# Reading a minibinder's interface with CutA

The starting design was a 75-residue minibinder that rested an N-terminal loop and two helices against the bacterial divalent-cation tolerance protein CutA.

Target sequence: MTGQENKLLLIYTTLESVEDAKSVGRALVESKLAACVNILPAMTAIYEWQGELQEAGEVVMLIKTRKGCLDEALARAKEMHPYDTPALLVIEPSEVDRDFAAWIVEQTSAP

Starting binder sequence: PGPINWPKYIRYLMEEIADLKRQLAASTDGAERRELTEQLEMHIRMLKRALARAKAEGVITDAEARAVLIEVANQ

Structure prediction before any mutation:
């Protein structure tokens, strides 16, 4: 079922710094587990920790990959992630431009 | 957000530095060498910051932090 394995998916994660995101993102792209990553260098996280409201600057990274790479991409992202329990969410686009989807498949396939 | 797993993170940074040094030793292309050098320098900075923070949090000792830097220097 190669068509289902070629379905484009996004992995959403957050990191402490742009440098961390570059390190993880570069490794994923070099291993062809992701076609590309987008690093959004400024995000404000608001959350409760040990009974106190926290506000911290973080980085968002969007990892563009395909279904066939997903399990391995998640496992590798988790291994490389500084956080003990990182946010790793899979987002499924309802529709994707055909040419872009083809590019994603090409970038996540062995030569 | 969340707590950093310092042993995992430090081990990852050490492994990445070792891999970058291996890639740099094998590289003869000028542009590739510049890119690898930038990545290596970035990861060394990340490691030094991680060691300082892990020490400040009591996860590692000063001796352990120095041992990591010596090991990385000898790669």
């Amino acid at each position: 079922m190669t068509g289902q394995e070629n379905k484009l998916l996004l992995i959403y994660t957050t990191l402490e710094s742009v440098e961390d995101a570059k390190s993880v993102g570069r490794a994923l792209v070099e291993s062809k587990l992701a076609a590309c990553v987008n690093i959004l260098p400024a995000m404000t996280a608001i959350y409760e920790w040990q009974g106190e409201l926290q506000e911290a600057g973080e980085v968002v990274m969007l990892i563009k990959t395909r279904k066939g790479c997903l399990d391995e991409a998640l496992a590798r992202a988790k291994e490389m992630h500084p956080y003990d329990t990182p946010a790793l969410l899979v987002i499924e686009p309802s529709e994707v431009d055909r040419d872009f989807a083809a590019w994603i498949v090409e970038q996540t396939s062995a030569p | 957000p969340g707590p950093i797993n310092w042993p995992k993170y430090i081990r990852y940074l050490m492994e990445e530095i070792a891999d970058l040094k291996r890639q740099l030793a094998a590289s003869t292309d000028g542009a590739e060498r510049r890119e690898l050098t930038e990545q290596l320098e970035m990861h060394i900075r990340m490691l030094k910051r991680a060691l300082a923070r892990a020490k400040a949090e009591g996860v590692i000792t000063d001796a352990e932090a120095r041992a990591v830097l010596i090991e990385v220097a000898n790669q």

The binder's loop lay along the target's Tyr47, Trp49 and Pro82 to Asp84. Binder helix 1 met the target's Asp20, Ser23 and Lys78 to Tyr83, while helix 2 ran beside the target's Glu16 to Arg26. All structures and binding effects described here were predicted by computation, and none was measured in a laboratory. Each round made changes to the incumbent, the best design up to that point.

## The N-terminal loop and helix 2

Round 1 tried P1A+E35R+M42Q. The binder's Pro1 had packed against the target's Tyr47 and Glu58, its Glu35 had formed a salt bridge with target Arg26, and its Met42 had lain against target Glu19 and Lys22. The variant ranked far lower and had no reliable placement on the target. An arginine facing Arg26 may have been repelled, but the three changes could not be separated.

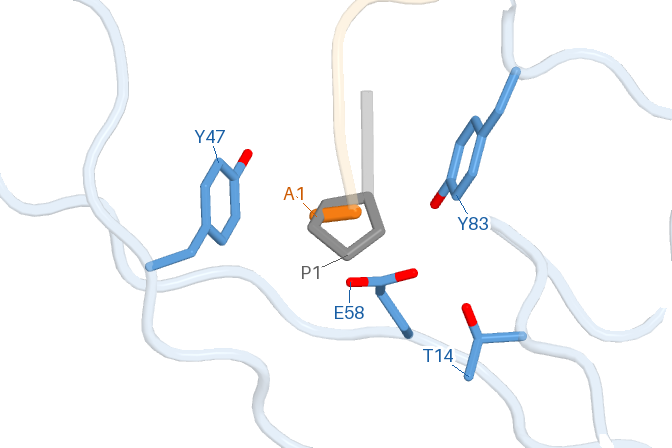
P1A is shown near target Tyr47 and Glu58, with the old side chain gray, the new one orange and target residues blue. In every panel, a dashed line is a polar contact in that particular model; a bond that most other predictions lack is treated as absent in the text.

Round 2 made P1Q alone, replacing the binder proline that sat against target Tyr47 and Glu58. This was a much poorer predicted binder, with no dependable pose. Proline's compact, rigid ring probably suited the aromatic neighbour better than a flexible, polar glutamine did.

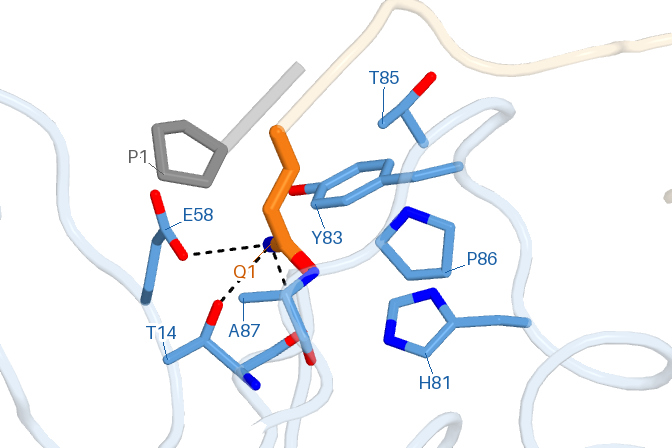
P1Q is shown with target Thr14, Glu58 and Tyr83.

In round 3, P1F+N5R+M46R changed the same proline along with binder Asn5, which had hydrogen-bonded to target Asp84 and, backbone to backbone, to Pro82. It also changed binder Met46, which had packed on target Glu19 and Asp20. The set was expected to hurt badly, and its position was uncertain. Arginines near acids look attractive, but charge may not have made up for a poor fit.

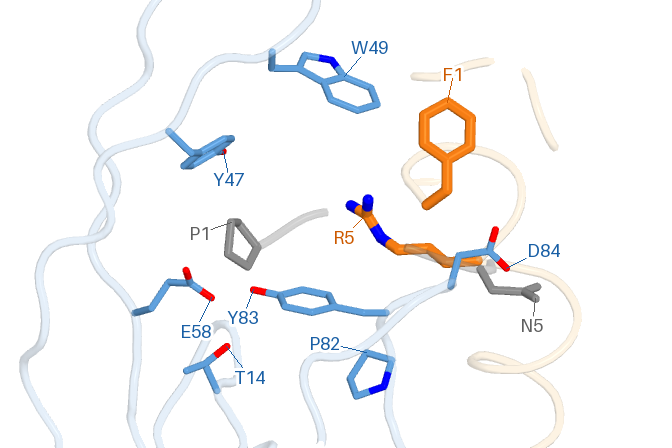
N5R and P1F are overlaid on the earlier pose near target Tyr47, Pro82 and Asp84.

Round 4 tested M42G, removing the binder side chain that lay against target Glu19 and Lys22. The design ranked far lower and found no convincing pose. Glycine offers no side chain for packing and tends to destabilize helices, so either effect could have been responsible.

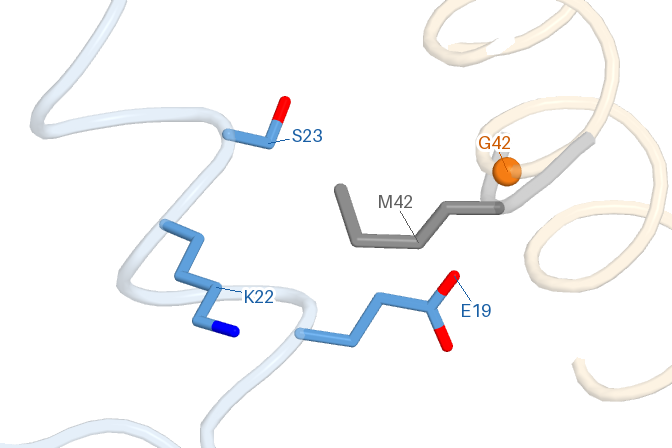
M42G is shown with target Glu19, Lys22 and Ser23.

## Loop contacts and the arginines of helix 2

Round 5 combined N5G+R49E+R53K. Binder Asn5 had held target Pro82 and Asp84, while binder Arg49 and Arg53 had formed salt bridges with target Glu19 and Glu16, respectively. A much weaker binder was predicted, without a trustworthy pose. A loosened loop and an acid facing Glu19 were both plausible causes.

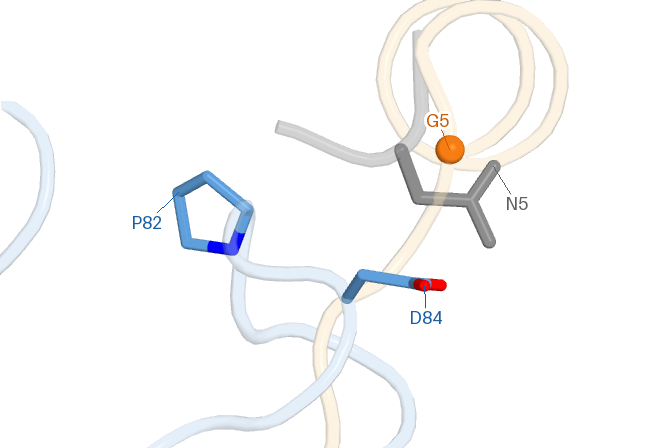
N5G is overlaid on the earlier pose beside target Pro82 and Asp84.

Round 6, P1I+M46Q+R49E, altered the binder's proline beside target Tyr47, its methionine on target Glu19 and Asp20, and its arginine paired with that glutamate. It ranked far below the incumbent, and no placement was secure. Charge reversal was again a suspect, although losing the proline might have been enough.

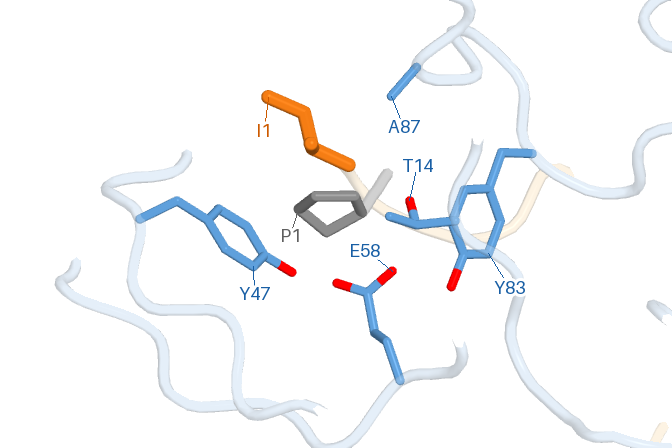
P1I is shown with target Tyr47, Glu58 and Tyr83.

P1Y+N5H+R53N followed in round 7, replacing the binder residues that had met target Tyr47 and Glu58, Pro82 and Asp84, and Glu16, in that order. The changes were expected to hurt severely, and left the binding mode unresolved. Larger rings may have crowded the loop, and asparagine could not supply a salt bridge.

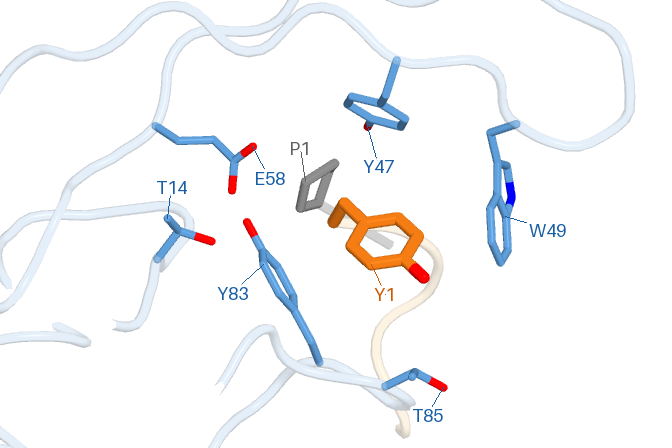
P1Y is shown with target Tyr47, Trp49 and Glu58.

Round 8 applied I4M+N5Y+K8W. Binder Ile4 had packed on target Pro82 and Tyr83, next to the hydrogen bonds of binder Asn5. Binder Lys8 had hydrogen-bonded to the backbone of target Lys78, His81 and Tyr83. The result was a far poorer predicted binder with no reliable pose. Lysine's charged tip can serve a cluster of backbone carbonyls in a way tryptophan cannot, which may have contributed.

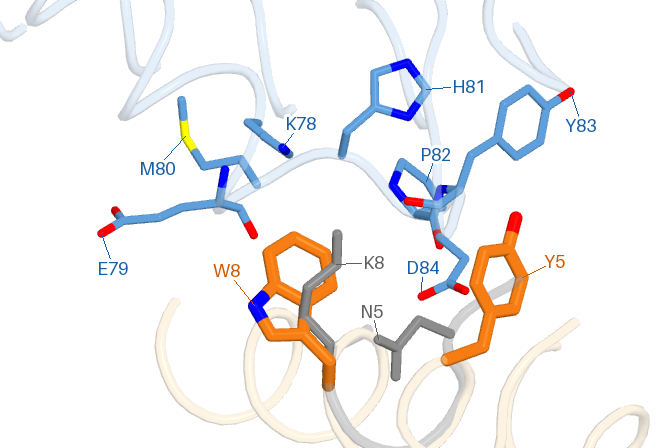
K8W and N5Y are overlaid on the earlier pose beside target Lys78 to Asp84.

Round 9 introduced G2A+R45Y+R49H. Binder Gly2 had only grazed target Tyr83, whereas binder Arg45 and Arg49 had both paired with target Glu19. The variant ranked much lower and could not be placed with confidence. Removing positive charge beside Glu19 was a possible cause, as was restricting the loop's backbone.

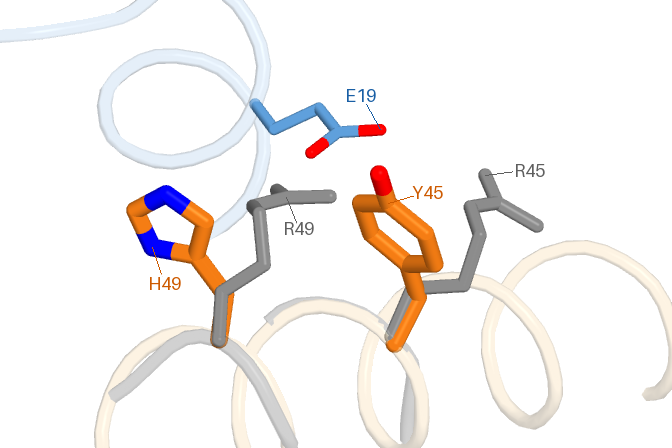
R45Y and R49H are overlaid on the earlier pose beside target Glu19.

In round 10 the changes were P7E+Q23R+M42E. Binder Pro7 and Gln23 had made no lasting target contact, and binder Met42 had packed on target Glu19 and Lys22. The design ranked about level with the incumbent, which stayed.

Binder Glu7 made no steady contact, but binder Arg23 paired with target Glu30. Binder Glu42 still packed on target Glu19 and formed salt bridges with Lys22 and Arg26. Meanwhile, binder Arg45 and Arg49 lost their bridges to target Glu19, and binder Glu35 lost its packing on target Arg26. Gains and losses appeared to cancel.

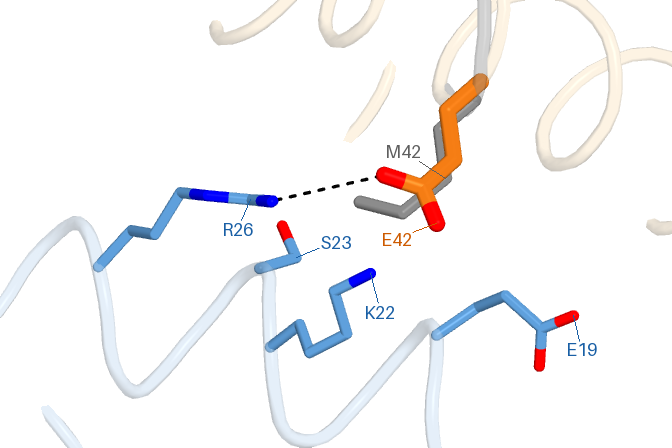
M42E is shown with target Glu19, Lys22 and Arg26.

Round 11 used P1L+R45H+M46Q, changing the binder's proline at target Tyr47, an arginine paired with target Glu19, and the methionine on Glu19 and Asp20. It was expected to be a far weaker binder, and its pose was undetermined. The loss of proline again offered a possible explanation, whatever the helix changes did.

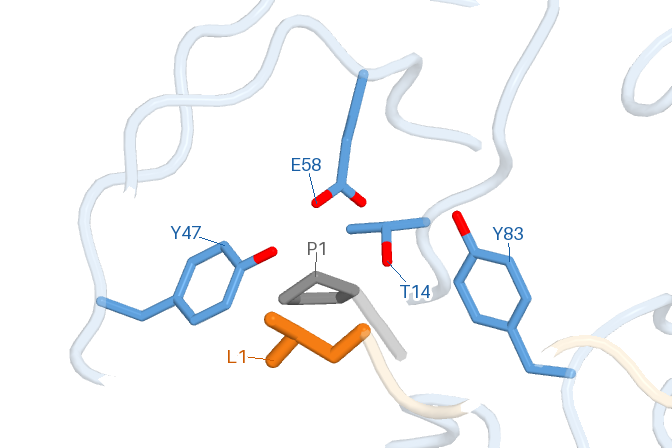
P1L is shown with target Tyr47, Glu58 and Tyr83.

## Helix 1 and the neighbouring face of helix 2

Round 12 made Y9F. Binder Tyr9 had packed on target Asp20 and Pro82 and hydrogen-bonded to Asp20. The variant ranked higher and became the incumbent. Phe9 kept the packing without the hydrogen bond, and binder Met46 gained contact with target Ser23. The ring seemed to be the useful part, perhaps because the hydroxyl's bond did not repay the cost of shedding water.

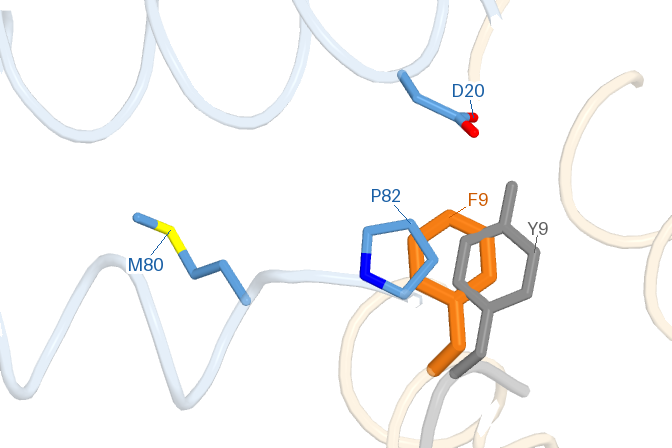
Y9F is shown with target Asp20, Met80 and Pro82.

Round 13 added K8Q+Q23L+M42L. Binder Lys8 had bonded to the backbone of target Lys78, His81 and Tyr83, and binder Gln23 had lacked a steady partner. In this incumbent, binder Met42 had packed on target Glu19 and Ser23. The set was expected to hurt greatly and gave no credible pose. Glutamine's shorter, neutral side chain may have served the carbonyls poorly, though it was not tested alone.

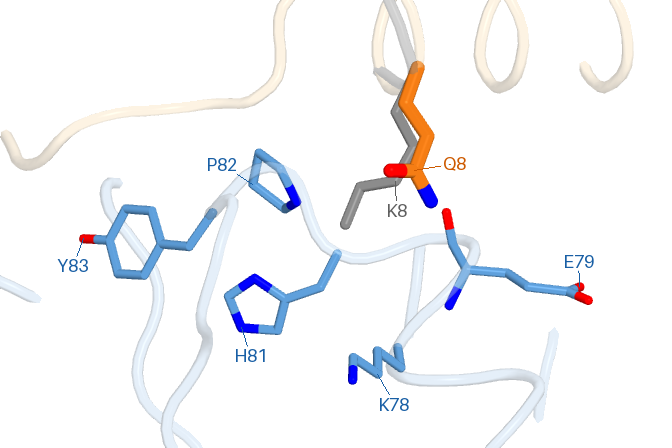
K8Q is overlaid on the earlier pose near target Lys78, His81 and Tyr83.

Round 14 tried F9Y+Q39N+M46I. Binder Phe9 had packed on target Asp20 and Pro82, binder Gln39 on target Arg26, and binder Met46 on target Glu19, Asp20 and Ser23. This was a better predicted binder, and all three changes were carried forward.

Binder Tyr9 regained its bond to target Asp20, binder Asn39 packed on and hydrogen-bonded to target Arg26, and binder Ile46 packed only on target Glu19. Binder Ile4 reached target Glu16, while binder Lys8 and Tyr12 lost bonds to the backbone of target Tyr83 and Ser23, respectively. Since Tyr9 merely restored the starting residue, the advance over the start belonged to Q39N+M46I as a pair. Their shorter side chains may have let helix 2 sit better.

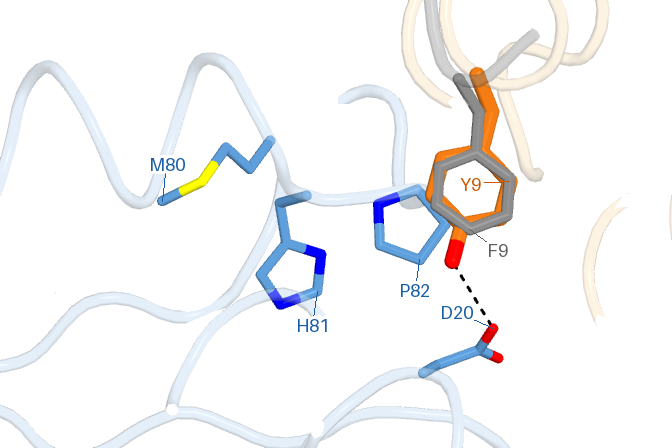
F9Y is shown with target Asp20, His81 and Pro82.

Round 15 brought Y9F+Y12H+R49W. Binder Tyr9 had contacted target Asp20 and Pro82, binder Tyr12 had hydrogen-bonded to target Ser23 and packed on Met80, and binder Arg49 had paired with target Glu19. The variant fell far lower in rank, with no dependable placement. A bulky, neutral tryptophan may have been unsuitable beside Glu19.

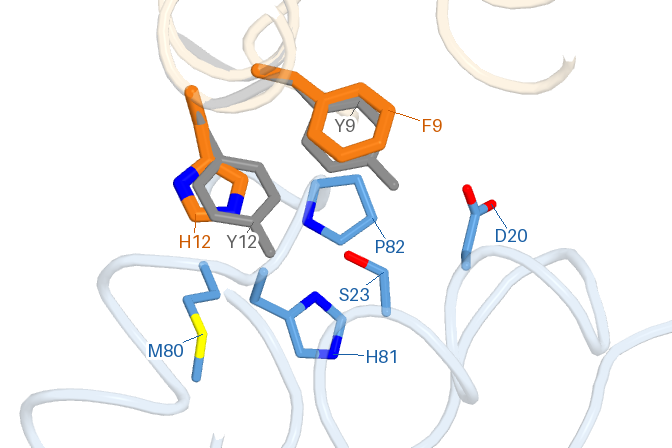
Y9F and Y12H are overlaid on the earlier pose near target Asp20, Ser23, Met80 and Pro82.

Round 16 tested K8R+Y9L+H43L. Binder Lys8 had bonded to the backbone of target Lys78 and His81, binder Tyr9 had lain on target Asp20 and Pro82, and binder His43 had packed on and hydrogen-bonded to target Ser23. Predicted binding was much weaker, and the pose was uncertain. Arginine kept the charge but changed its shape, and the leucines gave up rings and hydrogen bonds, so any of them could have mattered.

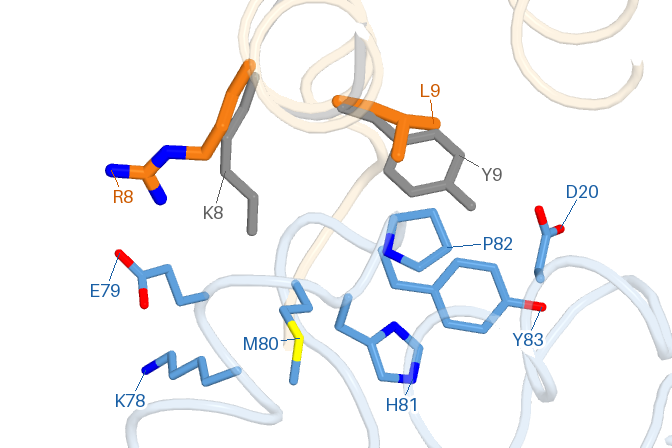
K8R and Y9L are overlaid on the earlier pose near target Asp20, Lys78, His81 and Pro82.

Round 17 combined Y9F+Y12H+E15R. The binder's tyrosines had met target Asp20 and Pro82, and Ser23 and Met80, while its Glu15 had no stable contact. The changes were expected to help, and this design became the incumbent.

Binder Phe9 kept the packing, binder His12 retained both target Ser23 and Met80, and binder Arg15 brushed target Glu79. Binder Lys8 recovered its bond to target Tyr83. Against this, binder Met42 left target Ser23, and the binder's Glu16 and Asp19 came near the like-charged target Glu30. Round 15 had shared Y9F+Y12H, so the difference lay in keeping Arg49, gaining Arg15, or both.

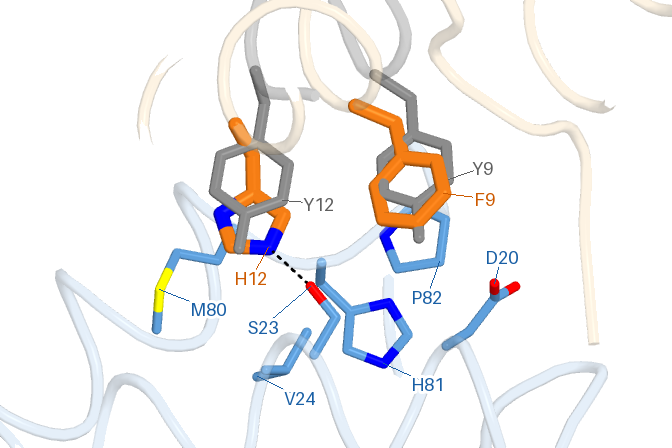
Y9F and Y12H are shown with target Asp20, Ser23, Met80 and Pro82.

Round 18 made G2D+E35A+N39F. Binder Gly2 had lightly touched target Tyr83, while binder Glu35 had formed a salt bridge with target Arg26 and binder Asn39 had packed on it. The variant ranked lower and was set aside. Binder Asp2 packed on target Tyr83 and Thr85 and bonded to the latter's backbone. Binder Phe39 still packed on target Arg26, but binder Ala35 had no steady contact. Losing the salt bridge may have outweighed the loop's new contacts.

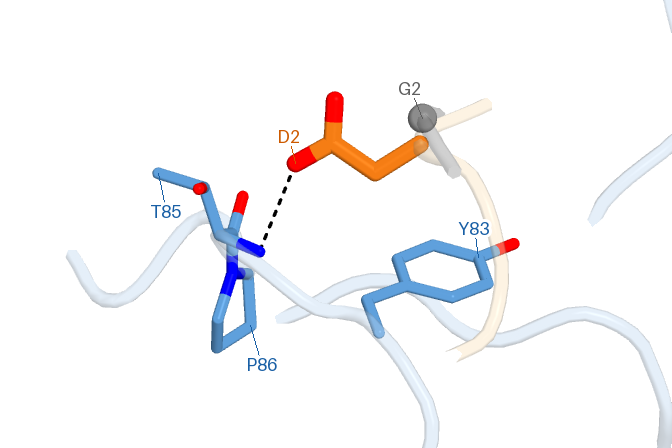
G2D is shown with target Tyr83, Thr85 and Pro86.

## The whole interface

The best design came from round 17 and differed from the start by Y9F+Y12H+E15R+Q39N+M46I. It ranked far higher than the start, with a confidently predicted interface.

Final binder sequence: PGPINWPKFIRHLMREIADLKRQLAASTDGAERRELTENLEMHIRILKRALARAKAEGVITDAEARAVLIEVANQ

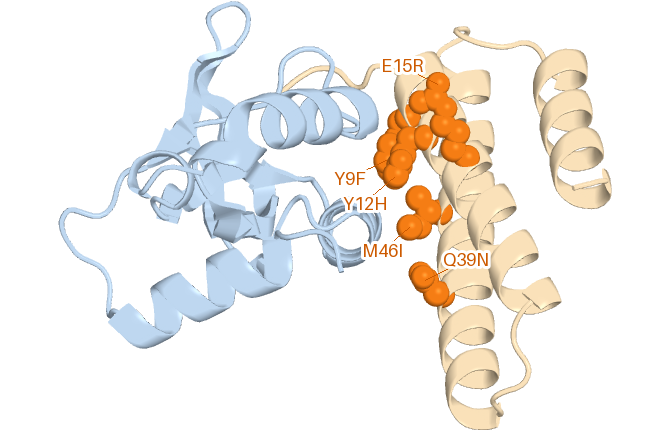
The final complex is shown with the target pale blue, the binder pale orange and side chains that differ from the start as orange spheres.

The predictions favored a binder with Pro1 against target Tyr47 and Glu58, Pro3 against target Trp49, and a nonpolar Ile4 on target Pro82 and Tyr83. They also favored keeping binder Asn5 at target Asp84 and binder Lys8 at the target's backbone carbonyls, although neither was changed alone. On helix 1, position 9 suited an aromatic ring, with phenylalanine preferred in the direct comparison. Position 12 suited a ring able to hydrogen-bond to target Ser23.

On binder helix 2, the favored pattern placed an acidic Glu35 and a short, polar Asn39 at target Arg26, with His43 at target Ser23. Binder Met42 and Ile46 supplied packing at target Glu19, and binder Arg45, Arg49 and Arg53 faced target Glu19 and Glu16, though some of those bridges could be traded for others. The clearest predicted hazards were replacing Pro1 and stripping position 42 down to glycine. With less certainty, the predictions also argued against bulky replacements at positions 5 and 8 and against removing or reversing the charges on helix 2.